# Recognizing a strand edge and its flanking helices on SiaB

An exposed β-strand offers backbone hydrogen bonds to almost any other strand, so specific recognition has to come from the side chains around it. The bacterial biofilm regulation protein kinase SiaB posed this problem with a strand set between helices, where hydrophobic and charged groups lay close together. All structures and outcomes described here are predictions from computation, and none was checked by experiment.

Target sequence: MPPQDLLALRNQFERHNILLAFNGLFSATLIEEIGLALRKHLEALSATPTEVTDVFTIYIEMTQNIRHYATSKNLSDSQASGTITISREQDHYIINAGNVVDIADGEVLLQRIHHLAGLDKTGLKALWKTQMRQPRQAGASSGAGLGLIDMARKASRPLAASFNRLDDRSGFFSLQVVL

Starting binder, a 72-residue minibinder: MKKYKISFAEYPFPEKGKVMLYFLLEALNKDGDILYHELFILLENPSKKQVSYFKKEMKKIMLKVGNYHLNQ

Folding the sequences together gives this model.
């Protein structure tokens, strides 16, 4: 996003209490460095150790999903682009992340998130146990399944996702986790 | 040859006790398009040491972003 009106951007970030946001490339090194800044920021805000651990866990999972998607499309680390925000609303930390994906992939991801959002804690635990015991299938993306289930189990609200078409081939997929 | 520019802004919210730190990196890709990389942190009641610490760490992150563009 070109910064055409920094005052408006400043006000939007304050209004939504966005603690940290990054838009750009997600290499393993950048994920680590941004993660360190995130931990230090949360500690300076007197977040509990559990809050720091939970936010960091979701941050890592979401940023790894962005990188794994890029790898699945044979893109390099220098092409693994995405957006992440960490915000706080009252008693909850909210983590939003997204990246550009092919339309078909976005539709599959959206359906997957909607399914998980419909399960209660018992259903999520059962699904987690079932996924852990399944034999690995050729061509299956089993890692993404377990990560989404883990995030859904940690969240205090059902996972939320959106998909906004950008052109005839791609759209922006977004995932929200409320802790 | 330098193919990126880094800009920094610090925005106080005195009535709220907050300070926003913002780094922007603008990079040219091989097609001549400008790519934007942005890093934001909103600090609450920060000391001068905290502002300095985060500014330094954020700049370090953005310089690493710049290095990826130089290596393309």
């Amino acid at each position: 996003m070109p910064p055409q009106d920094l005052l408006a951007l400043r006000n939007q970030f304050e209004r939504h209490n966005i603690l940290l946001a990054f838009n750009g490339l997600f290499s393993a090194t950048l994920i680590e460095e941004i993660g360190l800044a995130l931990r230090k920021h949360l500690e300076a805000l007197s977040a509990t150790p559990t809050e720091v651990t939970d936010v960091f866990t979701i941050y890592i999972e979401m940023t790894q999903n962005i990188r794994h998607y890029a790898t699945s499309k044979n893109l390099s680390d220098s092409q693994a682009s995405g957006t992440i925000t960490i915000s706080r609303e009252q008693d909850h930390y909210i983590i939003n992340a997204g990246n550009v994906v092919d339309i078909a992939d976005g539709e599959v991801l959206l359906q997957r998130i909607h399914h998980l959002a419909g399960l209660d804690k018992t259903g999520l635990k059962a699904l987690w146990k079932t996924q852990m015991r399944q034999p690995r299938q050729a061509g299956a993306s089993s890692g993404a399944g377990l990560g989404l289930i883990d995030m859904a189990r940690k969240a205090s609200r059902p996972l939320a996702a959106s998909f906004n078409r950008l052109d005839d081939r791609s759209g922006f997929f977004s995932l929200q986790v409320v802790l | 040859m330098k193919k990126y520019k880094i800009s920094f802004a610090e925005y106080p919210f005195p009535e709220k006790g907050k300070v926003m730190l913002y780094f922007l990196l603008e990079a040219l890709n091989k097609d001549g398009d400008i790519l934007y990389h942005e890093l934001f942190i909103l600090l609450e009641n920060p000391s001068k040491k905290q502002v300095s610490y985060f500014k330094k760490e954020m700049k370090k992150i953005m310089l690493k972003v710049g290095n990826y563009h130089l290596n393309q």

The binder's third strand paired with target residues L19 to N23. Its first two strands faced the target helix carrying L6, R10, F13 and E14, and its own helix lay along target residues L30 to H41. Each design was made from the running best, initially this starting binder, and compared with it. Mutated positions always refer to the binder.

## 1. Positions 37 and 53

The first design combined H to Y at position 37 with Y to F at position 53. In this variant, the predicted interaction with the target was greatly strengthened, and it became the running best.

On the third strand, H37 had rested against target G24 and L25, and the larger tyrosine also reached N23. In the helix, F53 kept the contact with target K40 without a hydroxyl. Binder Q72 gained a hydrogen bond to the backbone of target S78. Broader aromatic coverage may have helped, although neither mutation was tested alone.

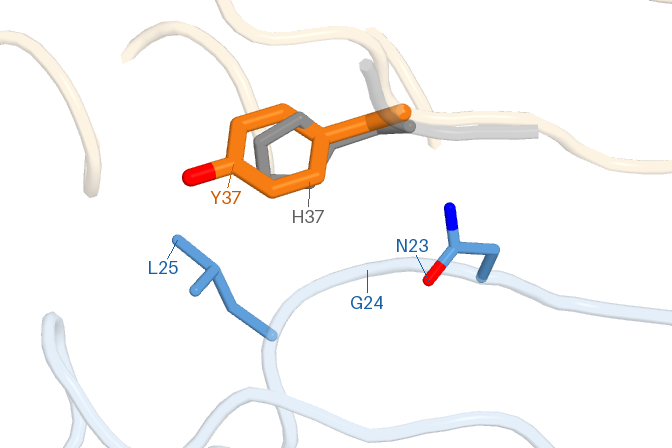
H to Y at position 37 beside target N23, G24 and L25, with the old side chain gray, the new one orange and target residues blue. The close-ups each come from a single predicted structure, whose polar contacts are dashed; the text goes by what most predictions agree on, which may be fewer bonds.

## 2. Positions 40 and 68

With F to D at position 40 and Y to W at position 68, the binder was expected to bind far less readily.

No reliable placement emerged. F40 had lain against target L9, F13 and A21, a nonpolar patch where a carboxylate would be costly to bury. Helix residue Y68 had contacted target L30 and S78 and hydrogen-bonded to S27, an arrangement that an indole might not reproduce.

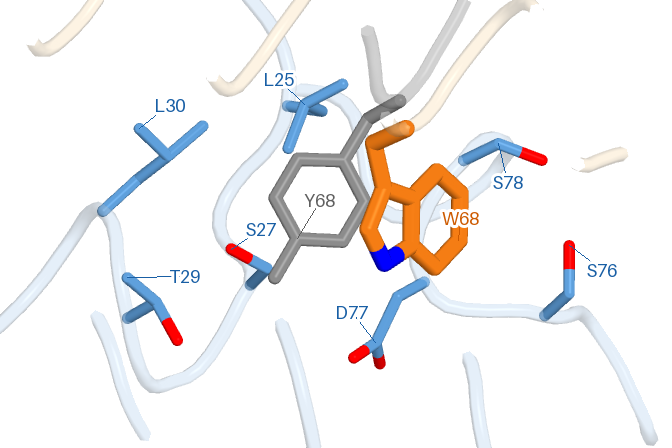
Y to W at position 68, with target residues including S27, L30 and S78.

## 3. Positions 40 and 41

Changing F to L at position 40 and I to T at position 41 severely hurt predicted binding.

The complex could not be modelled with confidence. Leucine kept position 40 hydrophobic but gave up the broad ring, while threonine put a hydroxyl where I41 had met target L20 and H41. Both plausibly thinned the packing around the paired strands.

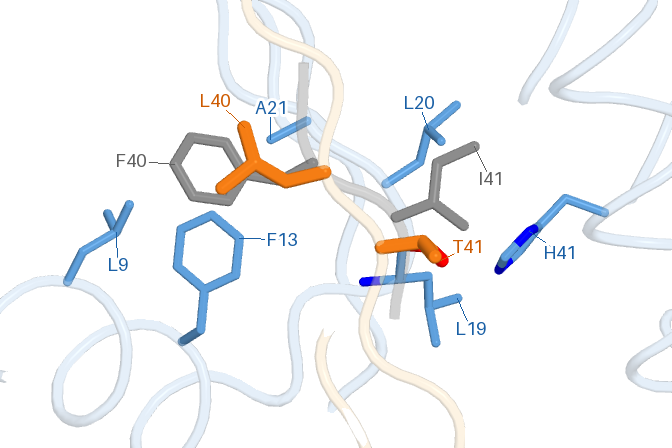
F to L at position 40 and I to T at position 41, with target L9, F13, L20, A21 and H41.

## 4. Positions 39 and 61

In the variant with L to F at position 39 and I to K at position 61, the modelled interaction was much weakened.

The binder shifted. Strand position 39 left target F22 for G24 and L25, and helix position 61 left target E33 and I34 for L30. Binder Y11 and M20 also lost touch with target R10. Extra bulk, or a charge in a largely nonpolar environment, may have displaced the binder.

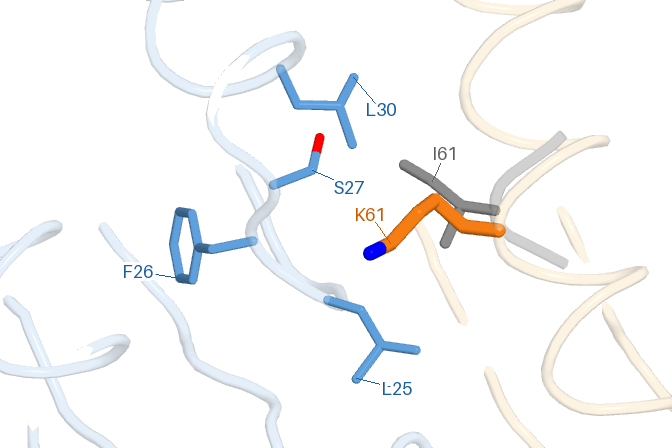
I to K at position 61 near target L25, F26, S27 and L30, with the old binder laid onto the new pose.

## 5. Positions 54 and 72

Carrying F to L at position 54 and Q to N at position 72, the binder was predicted to engage the target far less readily.

Its position became uncertain. In the helix, F54 had covered target K40 and H41, while the terminal Q72 had hydrogen-bonded to target S78. Both replacements were smaller, so lost reach was a possible cause.

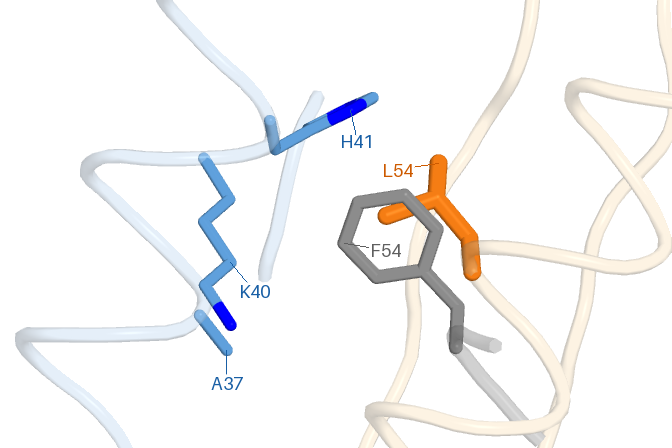
F to L at position 54, with target A37, K40 and H41.

## 6. Positions 62 and 69

The mutations M to V at position 62 and H to R at position 69 greatly impaired computed binding.

In the helix, M62 had only grazed target F22, and H69 target L25. Valine made no lasting contact, and arginine just brushed target S78. Nevertheless the binder moved, losing packing on target R10 and the salt bridge from its K16 to target E14. The faint original contacts did not explain so large an effect.

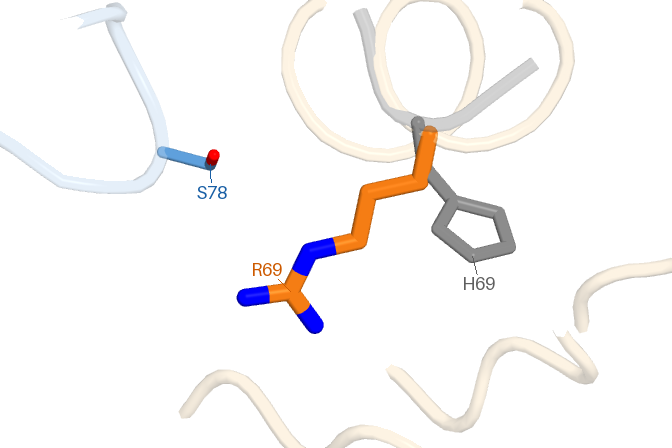
H to R at position 69 near target S78, with the old binder laid onto the new pose.

## 7. Positions 42 and 65

In the variant with L to H at position 42 and V to F at position 65, the predicted interaction was sharply weakened.

No dependable binding mode was found. L42 had touched target I18 while its backbone bonded to target L19 and H41, and V65 had nestled among target F22, L25 and L30. A polar ring may have suited the first site poorly, or a bulky one crowded the second.

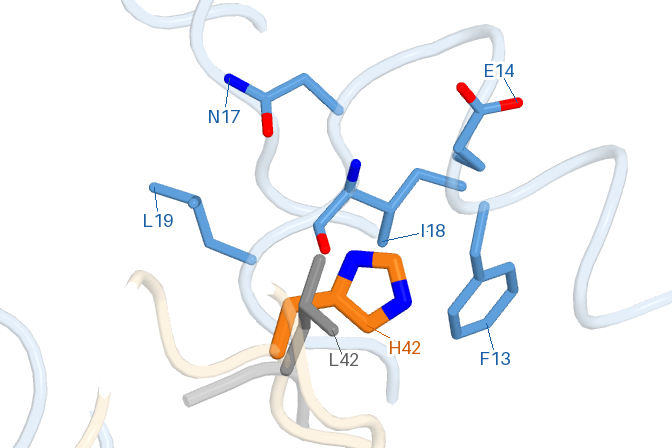
L to H at position 42, with target F13, E14, N17, I18 and L19.

## 8. Positions 37 and 39

Given Y to L at position 37 and L to N at position 39, the binder was expected to bind much less readily.

It adopted a different pose. L37 lost the tyrosine's hold on target N23 to L25, and N39 hydrogen-bonded to target T57 and K154 instead of packing against F22. Removing nonpolar surface from the third strand probably made the original site less attractive.

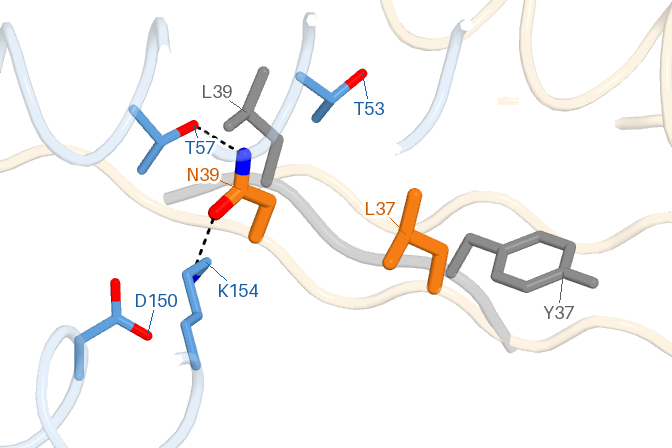
Y to L at position 37 and L to N at position 39, with target T53, T57, D150 and K154 and the old binder laid onto the new pose.

## 9. Positions 33 and 42

Changing D to E at position 33 and L to M at position 42 helped predicted binding, and this design became the running best.

Binder D33 had made no stable contact, whereas the longer glutamate hydrogen-bonded to target S78. M42 kept the backbone bonds and traded target I18 for F13, E14 and L19. Binder Y37 also exchanged target N23 for F22. Greater reach and flexibility at either mutated position could account for the gain.

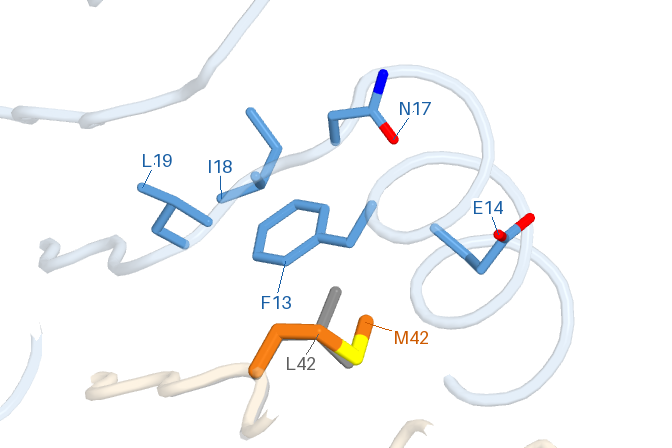
L to M at position 42, with target F13, E14, N17, I18 and L19.

## 10. Positions 29 and 41

In the variant with N to D at position 29 and I to L at position 41, the computed interaction was weakened.

On the second strand, N29 had hydrogen-bonded to target D77. Aspartate lost that contact, as might be expected between like charges. L41 still met target L20 and H41, which made position 29 the likelier cause, though an altered fit at 41 could not be excluded.

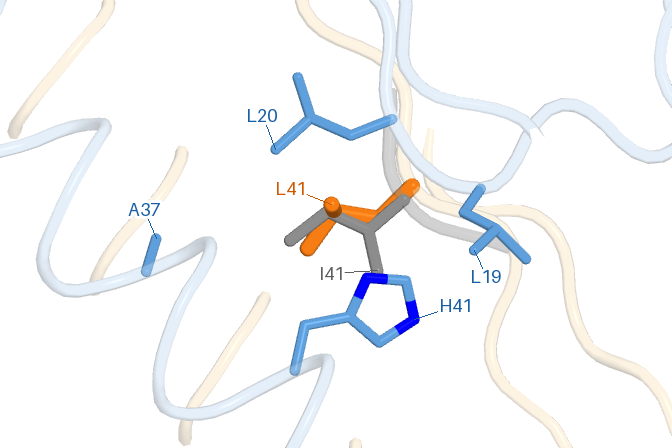
I to L at position 41, with target L19, L20, A37 and H41.

## 11. Positions 20 and 38

With M to L at position 20 and E to D at position 38, the binder was predicted to bind about as before, and the running best was retained.

On the second strand, L20 kept the contact with target F13 but lost R10. D38 preserved both backbone pairing and side-chain hydrogen bonding with target N23, suggesting that the shorter acid sufficed.

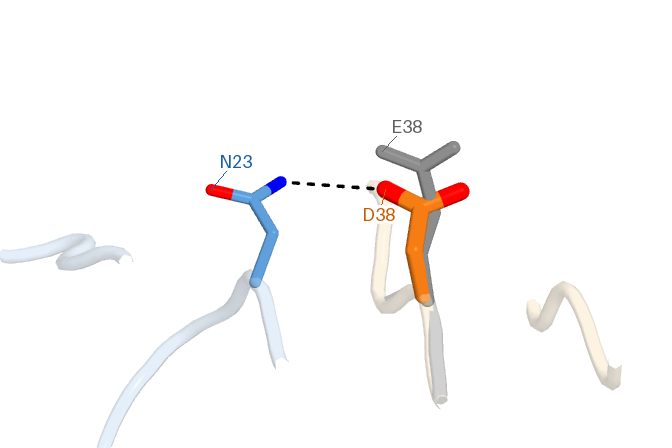
E to D at position 38 beside target N23.

## 12. Positions 12 and 16

The mutations P to D at position 12 and K to T at position 16 were roughly neutral for modelled binding and were not carried forward.

Position 12 had no persistent target contact in either form. In the loop, threonine gave up the K16 salt bridge to target E14, perhaps cheaply because binder K18 also paired with that acid.

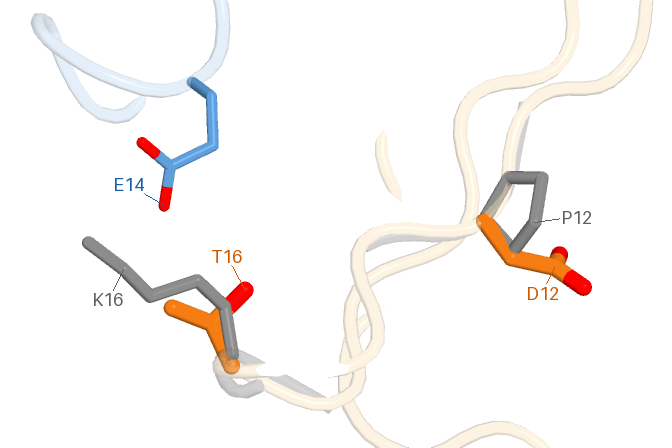
P to D at position 12 and K to T at position 16, with target E14.

## 13. Positions 16 and 38

In the variant with K to T at position 16 and E to D at position 38, the predicted interaction was essentially preserved. The running best stood.

T16 only skimmed target E14, and D38 again bonded to target N23. The K16 salt bridge once more appeared dispensable.

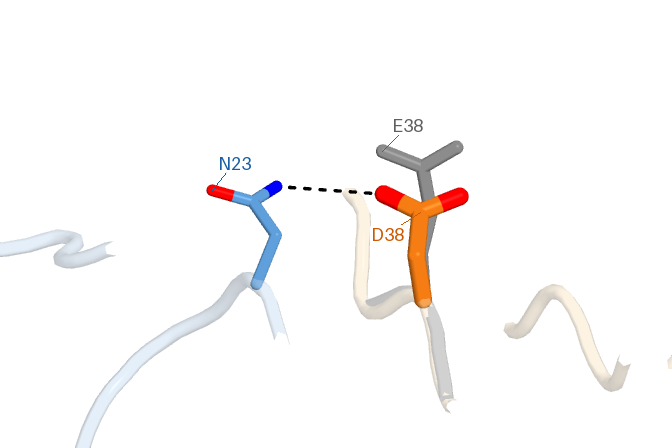
E to D at position 38, shown with target N23.

## 14. Positions 38 and 69

Bearing E to D at position 38 and H to Y at position 69, the binder was expected to bind much as before and did not replace the running best.

This time D38 kept only its backbone pairing with target N23, so the side-chain bond seemed to matter little. Y69 made marginal contact with target S78, where histidine had made no steady contact at all.

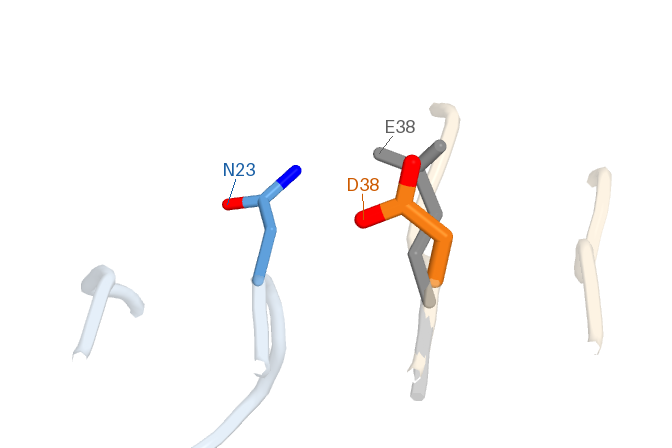
E to D at position 38 next to target N23.

## 15. Positions 13 and 35

Changing F to W at position 13 and L to K at position 35 was about neutral for predicted binding, and neither mutation was kept.

On the first strand, tryptophan lay against target R10 and E14 as phenylalanine had. On the third, K35 lost the leucine's packing on target D77 and S78 and only grazed S81. Both sites seemed tolerant, unless opposing effects cancelled.

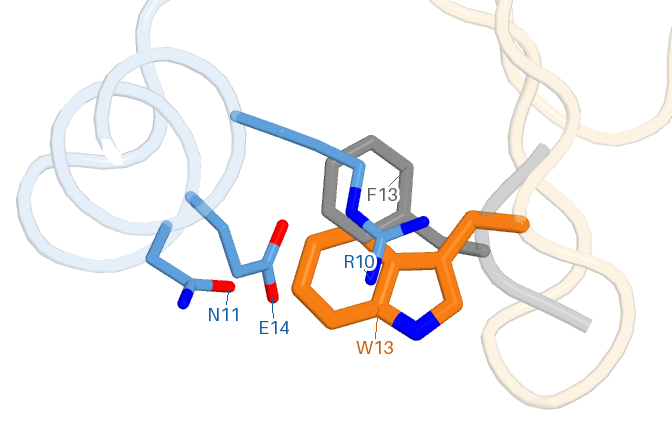
F to W at position 13, with target R10, N11 and E14.

## What SiaB asked of a binder

The overall best was design 9, which carried E33, Y37, M42 and F53. It had a confidently modelled interface and was predicted to bind far better than the starting binder.

Final sequence: MKKYKISFAEYPFPEKGKVMLYFLLEALNKDGEILYYELFIMLENPSKKQVSFFKKEMKKIMLKVGNYHLNQ

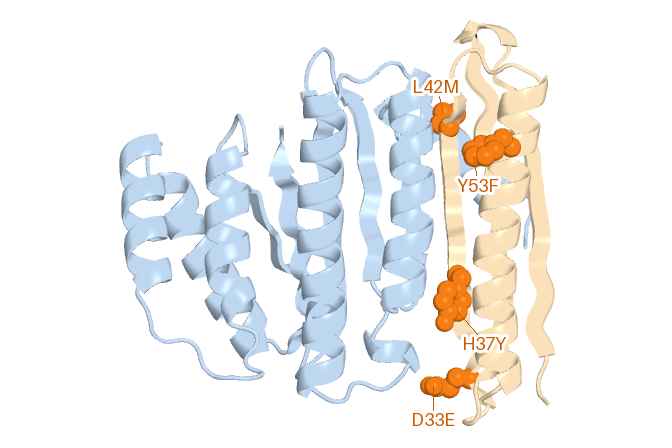
The final complex, with the target pale blue, the binder pale orange and side chains that differ from the start as orange spheres.

Because mutations came in pairs, preferences at single positions remained inferences. The predictions favored a third strand paired with target L19, A21 and N23 and lined with nonpolar surface: binder Y37 over the target's G24 loop, L39 against target F22, F40 against target L9 and F13, I41 against target L20, and a flexible M42 at the end. In the binder's helix, they favored phenylalanines at 53 and 54 near target K40, and aliphatic side chains at 61 and 65 near target I34 and L30. At the rim, binder N29 and E33 supplied hydrogen bonds to target D77 and S78.

The models allowed some latitude at binder positions 12, 13, 16, 20, 35 and 38. They argued against polar or charged groups in the hydrophobic center, smaller replacements for the aromatics at 37, 40 and 54, added bulk at 39 or 65, and an acid facing target D77.